# Fitting a helical minibinder to CheD

This site on the probable chemoreceptor glutamine deamidase CheD, from Planctomycetota, mixes greasy side chains with charged groups and exposed backbone. The chemical problem is to cover the nonpolar surface while compensating the polar groups that lose their water.

Target sequence: MHSLANPGTIPVKGQAINVGMGQIATGDRATQFTSVLGSCVAVVLWHPRLSLAAIAHVVLPKSHGQNGQPGKFADTAIPYMLEQLARMGCPKPGLVAKIAGGANMFRVGGPLQIGDDNVATIREILKMAGIPITAEDVGGTHGRKITFTCSTGEMLIEIAGEKAKVI

Starting minibinder, 80 residues: MSELKKKLKKAVKKFEKNVDITDDLEKLFEEFDKIYDDTDGAMSSSNIEALILLQDLKVAPDASKETILKMINQVLDKLN

Structure prediction before any mutation:
């Protein structure tokens, strides 16, 4: 059973789905997600037993108004992901999270800490939702390409000039 | 990538003259992102980093003209 279409998803069963800024996608054991991340944060909610997952490419921490692309903001993305997973028969108990991104690639200081702000807000929301973060690769000054495999729960992280790692 | 680099350099010249380049950067990102999708990400790591930098430039908060020019030059430095 395929997920229902929603704004910002590109459901291609059996192939990798590239998840762009503000997009949310869902998947099953046949699905891989890819995303390229700078200050944005990929949030994956994964059910190990069911091999079901949702991913959001979060751009900013708070919506302040809630309409539009629900995946753009951490505070709208996570509730929306939970709703989409529930529609697939995926209960909230048993979900774990993996997050990646939140870099400061331009190395600007002061109030230009979008990456850190995204990470902090996502951690807060996941804690309040009772969803444990079981792996993360956040911060730093380099962009990331991630590939998440729903069947295994593995997130491959590629950073230029570094060995790929799996979390 | 040479066409994207030329277009980005053109946007820099417009920005140096205080012309708003928001639409130029959006179009450039859309073109770059399409190339990434069409090739399934089969581009150099330097070009992937340039794409990610351009993605971040679009969401950067208000900054001085000097700071924005430094950011754009970082994107240019990664494009091959």
């Amino acid at each position: 059973m395929h997920s229902l279409a929603n704004p910002g998803t590109i459901p291609v069963k059996g192939q990798a789905i590239n998840v762009g800024m503000g997009q949310i996608a869902t998947g099953d054991r046949a699905t891989q997600f890819t995303s390229v991340l700078g200050s944005c944060v990929a949030v994956v909610l994964w059910h190990p037993r069911l091999s079901l997952a949702a991913i959001a490419h979060v751009v900013l921490p708070k919506s302040h108004g809630q309409n539009g692309q629900p995946g753009k903001f951490a505070d709208t993305a996570i509730p929306y992901m939970l709703e989409q997973l529930a529609r697939m028969g995926c209960p909230k108990p048993g979900l774990v999270a993996k997050i990646a991104g939140g870099a400061n690639m331009f190395r600007v200081g002061g109030p230009l800490q979008i990456g850190d702000d995204n990470v902090a807000t996502i951690r807060e929301i996941l804690k309040m939702a009772g969803i444990p973060i079981t792996a993360e690769d956040v911060g730093g000054t380099h962009g990331r390409k991630i590939t998440f495999t729903c069947s295994t729960g593995e997130m491959l992280i590629e950073i230029a000039g570094e060995k790929a790692k799996v979390i | 990538m040479s066409e994207l680099k030329k277009k980005l350099k053109k946007a820099v010249k417009k920005f140096e003259k205080n012309v708003d380049i928001t639409d130029d950067l959006e179009k450039l990102f859309e073109e770059f992102d399409k190339i990434y999708d069409d090739t399934d990400g089969a581009m150099s790591s330097s070009n992937i980093e340039a794409l990610i930098l351009l993605q971040d430039l679009k969401v950067a908060p208000d900054a001085s003209k000097e700071t924005i020019l430094k950011m754009i030059n970082q994107v240019l430095d990664k494009l091959n």

All structures and binding outcomes here are computed, and none is a laboratory measurement. Each design is made from, and compared with, the best so far, called the working design.

## V59F and A60E

Binder V59, in helix 3, rests against the target's own V59, while loop residue A60 has no steady partner. What happens with phenylalanine and glutamate in their places?

Prediction: The calculation strongly disfavors the pair, so the starting design stays. The binder cannot be reliably placed. The ring may be too bulky, or the new charge may be responsible.

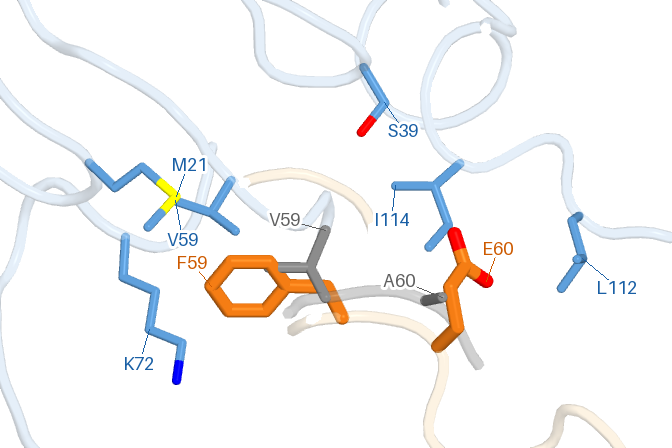
V59F and A60E near target M21, V59 and I114, with old side chains gray, new ones orange and target residues blue. Only one of the repeated predictions is pictured each time, with dashes for its possible hydrogen bonds; the text goes by what most predictions agree on, which may be fewer bonds.

## M71R

Binder M71, in helix 4, lies against target F106. How does arginine fare here?

Prediction: This design is expected to be a stronger binder and becomes the working design. R71 still meets F106, while binder A60 and P61 gain contacts with target F106 and V108, respectively. Arginine's long stem may substitute for methionine while letting the binder's loop settle closer.

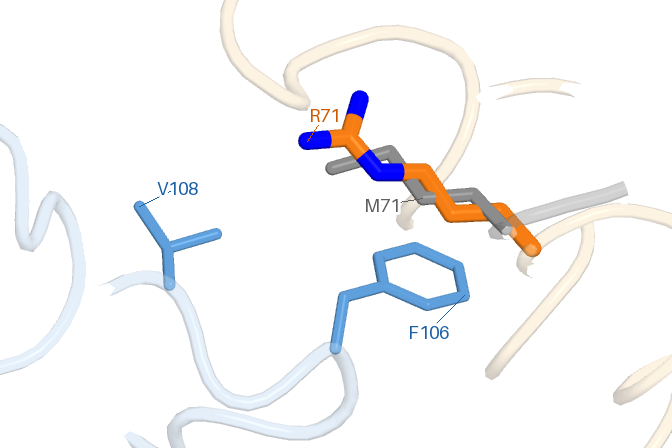
M71R beside target F106 and V108.

## V59I and R71M

Binder V59 touches target V59, and binder R71 touches target F106. What if the first grows to isoleucine and the second returns to methionine?

Prediction: A weaker binder is expected, and neither replacement is kept. I59 additionally reaches target I114 and M71 reaches target V108, but the binder's A60 and P61 contacts vanish. Undoing the arginine replacement could explain the decline by itself.

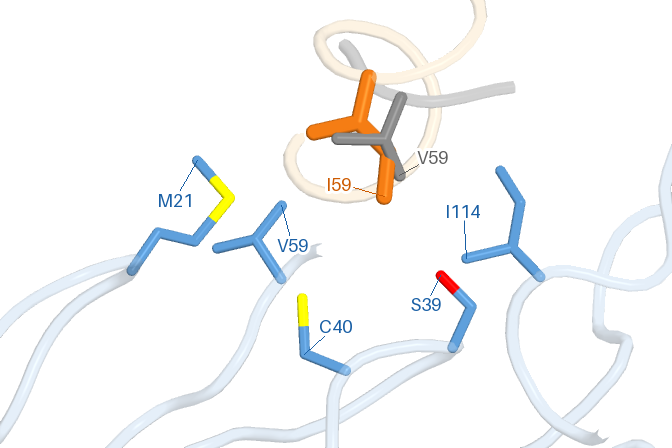
V59I near target M21, V59 and I114.

## I48W and E49S

In helix 3, binder I48 grazes target V36 and K145, while binder E49 contacts target M105 and hydrogen-bonds to H142. What do tryptophan and serine bring?

Prediction: The pair is heavily disfavored by the calculation and is dropped. W48 spreads across target R144, K145, E158, I159 and A160, whereas S49 only brushes M105 and A160. Losing glutamate may outweigh the added surface, or the tryptophan may fit poorly.

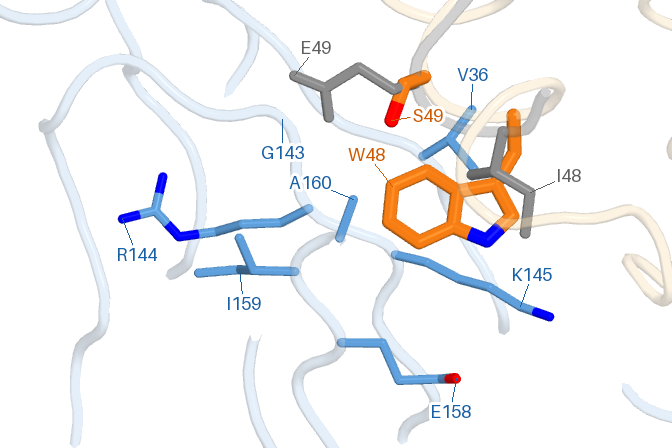
I48W and E49S with target R144, K145, E158 and A160.

## D40T and I52Y

Binder loop residue D40 skims target K145, and I52, in helix 3, nestles among target V36, M105 and G143. How does the site respond to threonine and tyrosine?

Prediction: The result is expected to be a much weaker binder and is set aside. No dependable complex emerges. Tyrosine plausibly overfills the space that isoleucine occupies, though D40T may contribute.

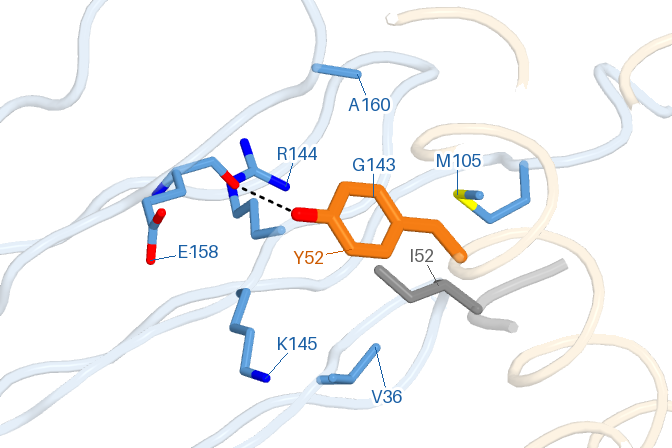
I52Y among target V36, M105 and G143.

## Y36F

Binder Y36, in helix 2, leans on target V36. Does removing its hydroxyl matter?

Prediction: The calculation has no clear preference, so the working design keeps tyrosine. F36 touches target N18 and K145 as well as V36, and binder P61 reaches target I114. The ring common to both residues probably does the useful work.

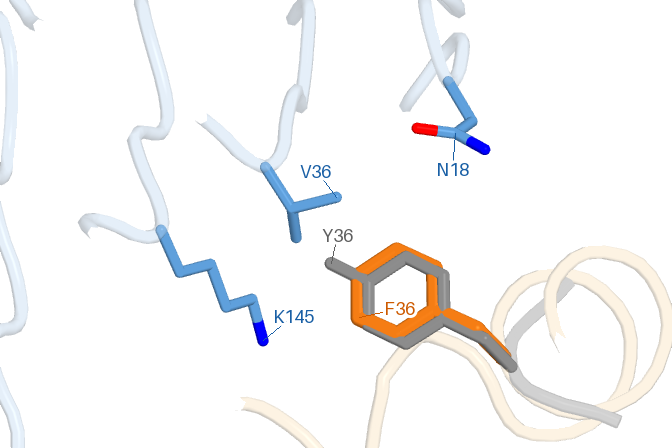
Y36F beside target N18, V36 and K145.

## L4I and F29H

Binder L4, in helix 1, makes no lasting target contact, and F29, in helix 2, sits against target M21. What follows from isoleucine and histidine?

Prediction: The calculation favors this pair, and both join the working design. I4 still lacks a steady partner, H29 only grazes M21, and binder K58 loses its M21 contact. The contacts do not explain the gain, and neither replacement can be credited alone.

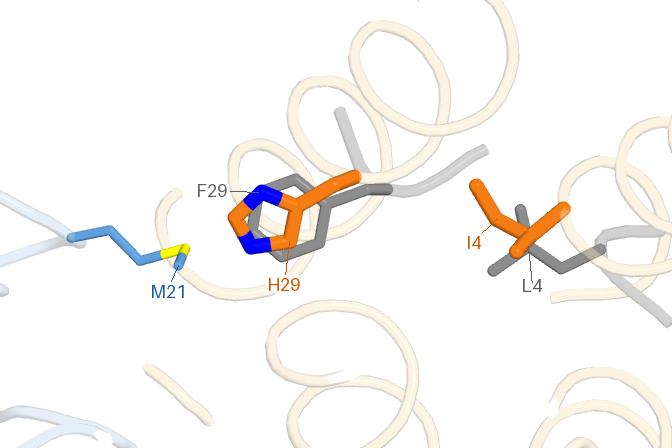
F29H and L4I, shown with target M21.

## D37E and D56P

Binder D37, in helix 2, hydrogen-bonds to target N18. Binder D56, in helix 3, lies against target G38 and S39, hydrogen-bonding to the serine's backbone and side chain. What do glutamate and proline do here?

Prediction: A far weaker binder is expected, so the working design stands. The binding arrangement becomes uncertain. Proline cannot reproduce aspartate's hydrogen bonds and tends to disrupt helices, making it the likelier cause.

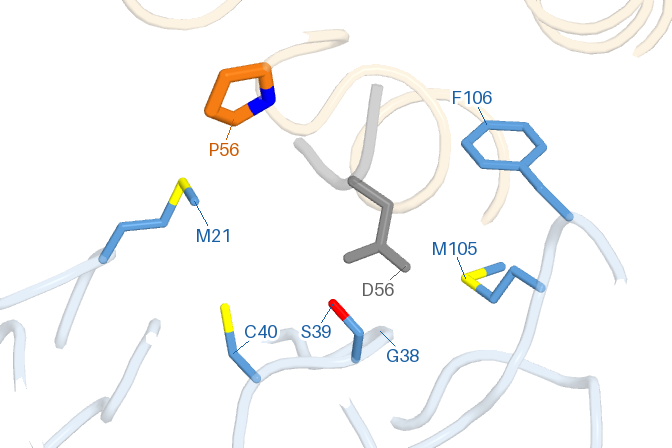
D56P, laid onto the earlier design's pose, near target G38, S39 and C40.

## D56H and R71M

Binder D56 hydrogen-bonds to target S39, and binder R71 meets target F106. How do histidine and methionine compare?

Prediction: This design is strongly disfavored by the calculation and is discarded. It has no trustworthy position on the target. R71M reverses an earlier gain, and histidine is probably a poor substitute for a compact carboxylate beside S39.

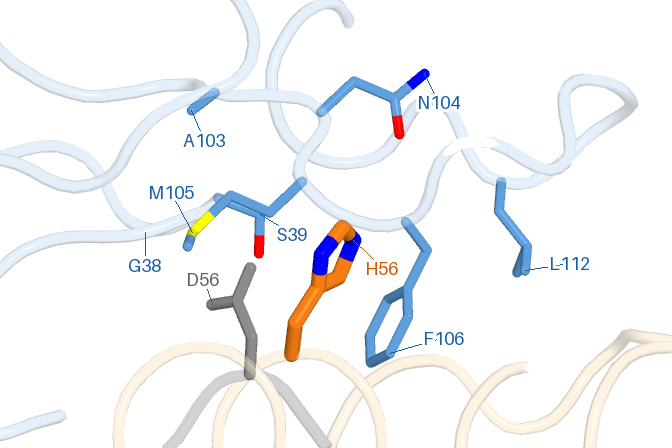
D56H near target G38, S39, M105 and F106.

## Y36D and D37Y

Binder Y36 covers target V36, and its neighbor D37 hydrogen-bonds to target N18. What if ring and acid trade places?

Prediction: The swap is expected to give a much weaker binder and is not kept. Its contacts cannot be reliably assigned. It probably puts a charge against nonpolar V36 and may crowd N18.

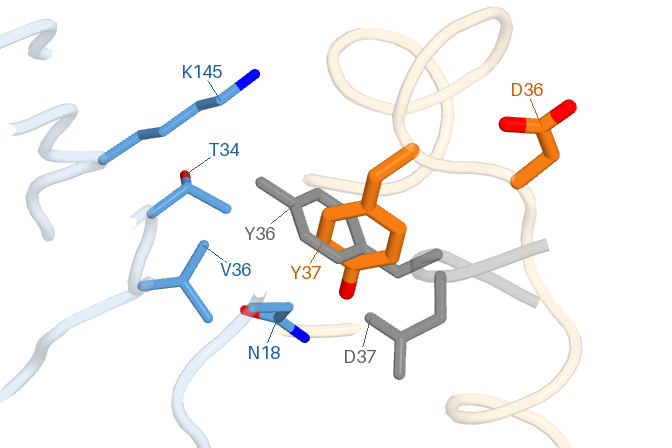
Y36D and D37Y, laid onto the earlier design's pose, near target N18, V36 and K145.

## Q55D

Binder Q55, in helix 3, touches target M21 and hydrogen-bonds to the backbone of target V36. What is the effect of aspartate?

Prediction: The calculation sharply disfavors this replacement, and glutamine stays. No convincing bound structure results. Aspartate is shorter and, when charged, cannot donate a side-chain hydrogen bond, so it may bury a charge while leaving the target backbone unpaired.

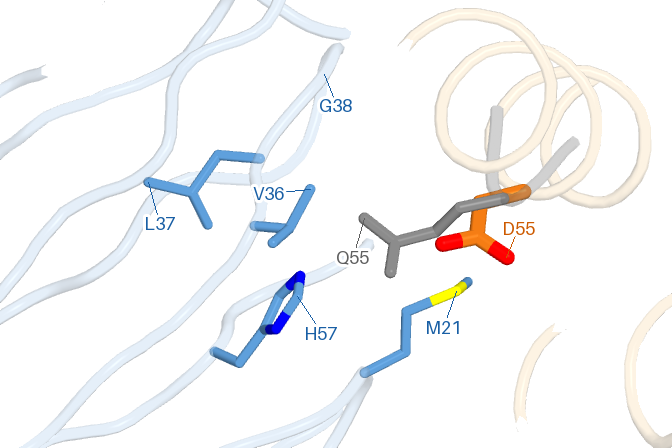
Q55D with target M21, V36, L37 and G38.

## R71Q and Q74Y

Binder R71 and Q74 both meet target F106 from helix 4. How do glutamine and tyrosine suit that ring?

Prediction: Together they are expected to make a far weaker binder, and both are dropped. Each still contacts F106, but binder A60 and P61 disengage from the target. That loop may depend on R71, although tyrosine's bulk could also displace it.

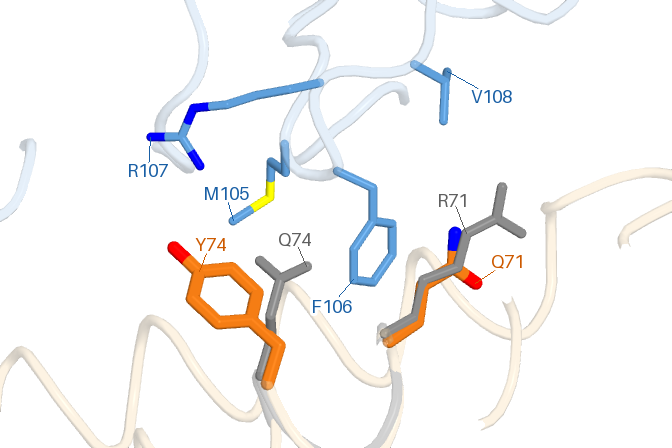
R71Q and Q74Y near target M105, F106 and V108.

## D33S and E49S

Binder D33, in helix 2, lightly touches target N18, and binder E49 now only skims target M105, H142 and G143. What if both acids become serine?

Prediction: The change is heavily disfavored by the calculation, so the acids remain. S33 has no steady contact, and S49 just brushes M105. Binder K58 regains target M21, but the binder's A60 and P61 contacts disappear. Both designs containing E49S fare badly, hinting that this glutamate matters, though neither isolates it.

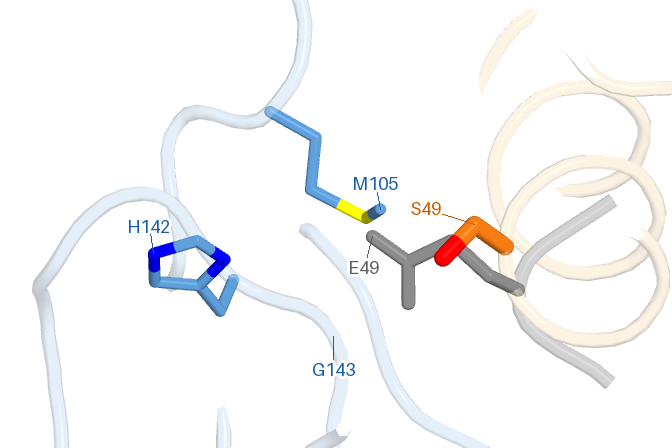
E49S beside target M105, H142 and G143.

## Y36F and D37E

Binder Y36 rests on target V36, while binder D37 touches and hydrogen-bonds to target N18. What comes of removing the hydroxyl while lengthening the acid?

Prediction: A stronger binder is expected, and this becomes the working design. F36 contacts target N18, V36 and K145, and E37 touches N18 without the hydrogen bond. Binder D40 gains target Q15, and binder I48 gains target K145.

Since Y36F alone changed little, E37 or the combination may seat this region better. That also points to proline as the problem in the D37E and D56P design.

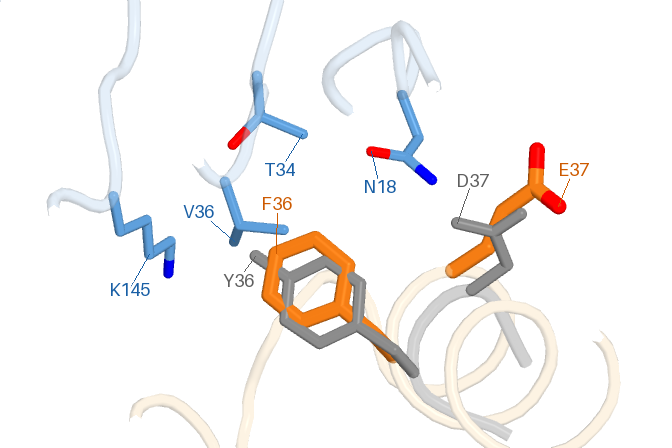
Y36F and D37E with target N18, T34, V36 and K145.

## F36Y and L53K

Binder F36 meets target N18, V36 and K145, and binder L53, in helix 3, lies against target M105 and F106. What happens with the hydroxyl restored and lysine replacing leucine?

Prediction: The calculation strongly disfavors this design, and neither replacement carries forward. Y36 retains only V36. K53 keeps leucine's partners and hydrogen-bonds to the M105 backbone. Binder V59 gains target I114, but binder D40, I48 and A60 lose contacts. Burying charge among greasy residues may cost more than the hydrogen bond repays, though F36Y could share the blame.

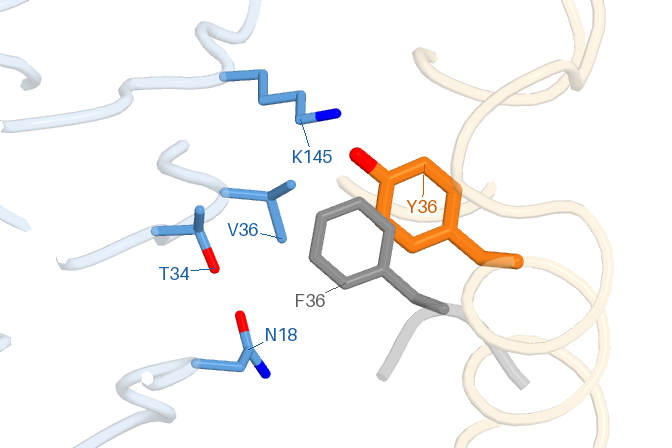
F36Y near target N18, T34, V36 and K145.

## The resulting design

The best design overall carries L4I, F29H, Y36F, D37E and M71R, and is expected to be a much stronger binder than the starting design. Its interface is predicted with confidence.

Final sequence: MSEIKKKLKKAVKKFEKNVDITDDLEKLHEEFDKIFEDTDGAMSSSNIEALILLQDLKVAPDASKETILKRINQVLDKLN

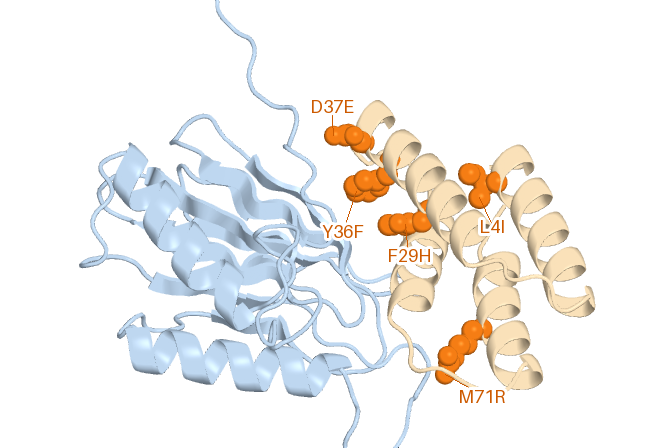
The whole final complex, with the target pale blue, the binder pale orange and side chains that differ from the start as orange spheres.

## What does this target want from a binder?

The predictions favor a helix 3 that combines nonpolar packing with well-placed hydrogen bonds. Aliphatic I52 and L53 cover target V36, M105 and F106, the amide of Q55 reaches the target V36 backbone, and the short acid D56 engages target S39. Of these binder positions, only Q55 is tested alone.

In helix 2, they favor phenylalanine at 36, against target N18, V36 and K145, together with glutamate at 37. In helix 4, they favor arginine at 71 beside target F106, accompanied by loop contacts from binder A60 and P61. Binder I4 and H29 are favored as a pair, for unclear reasons.

The calculations argue against aspartate at binder position 55 and, on the evidence of paired replacements, against large rings at 48, 52, 59 or 74, charge at 36 or 53, proline or histidine at 56, and serine at 49. Extra contacts alone do not ensure stronger predicted binding.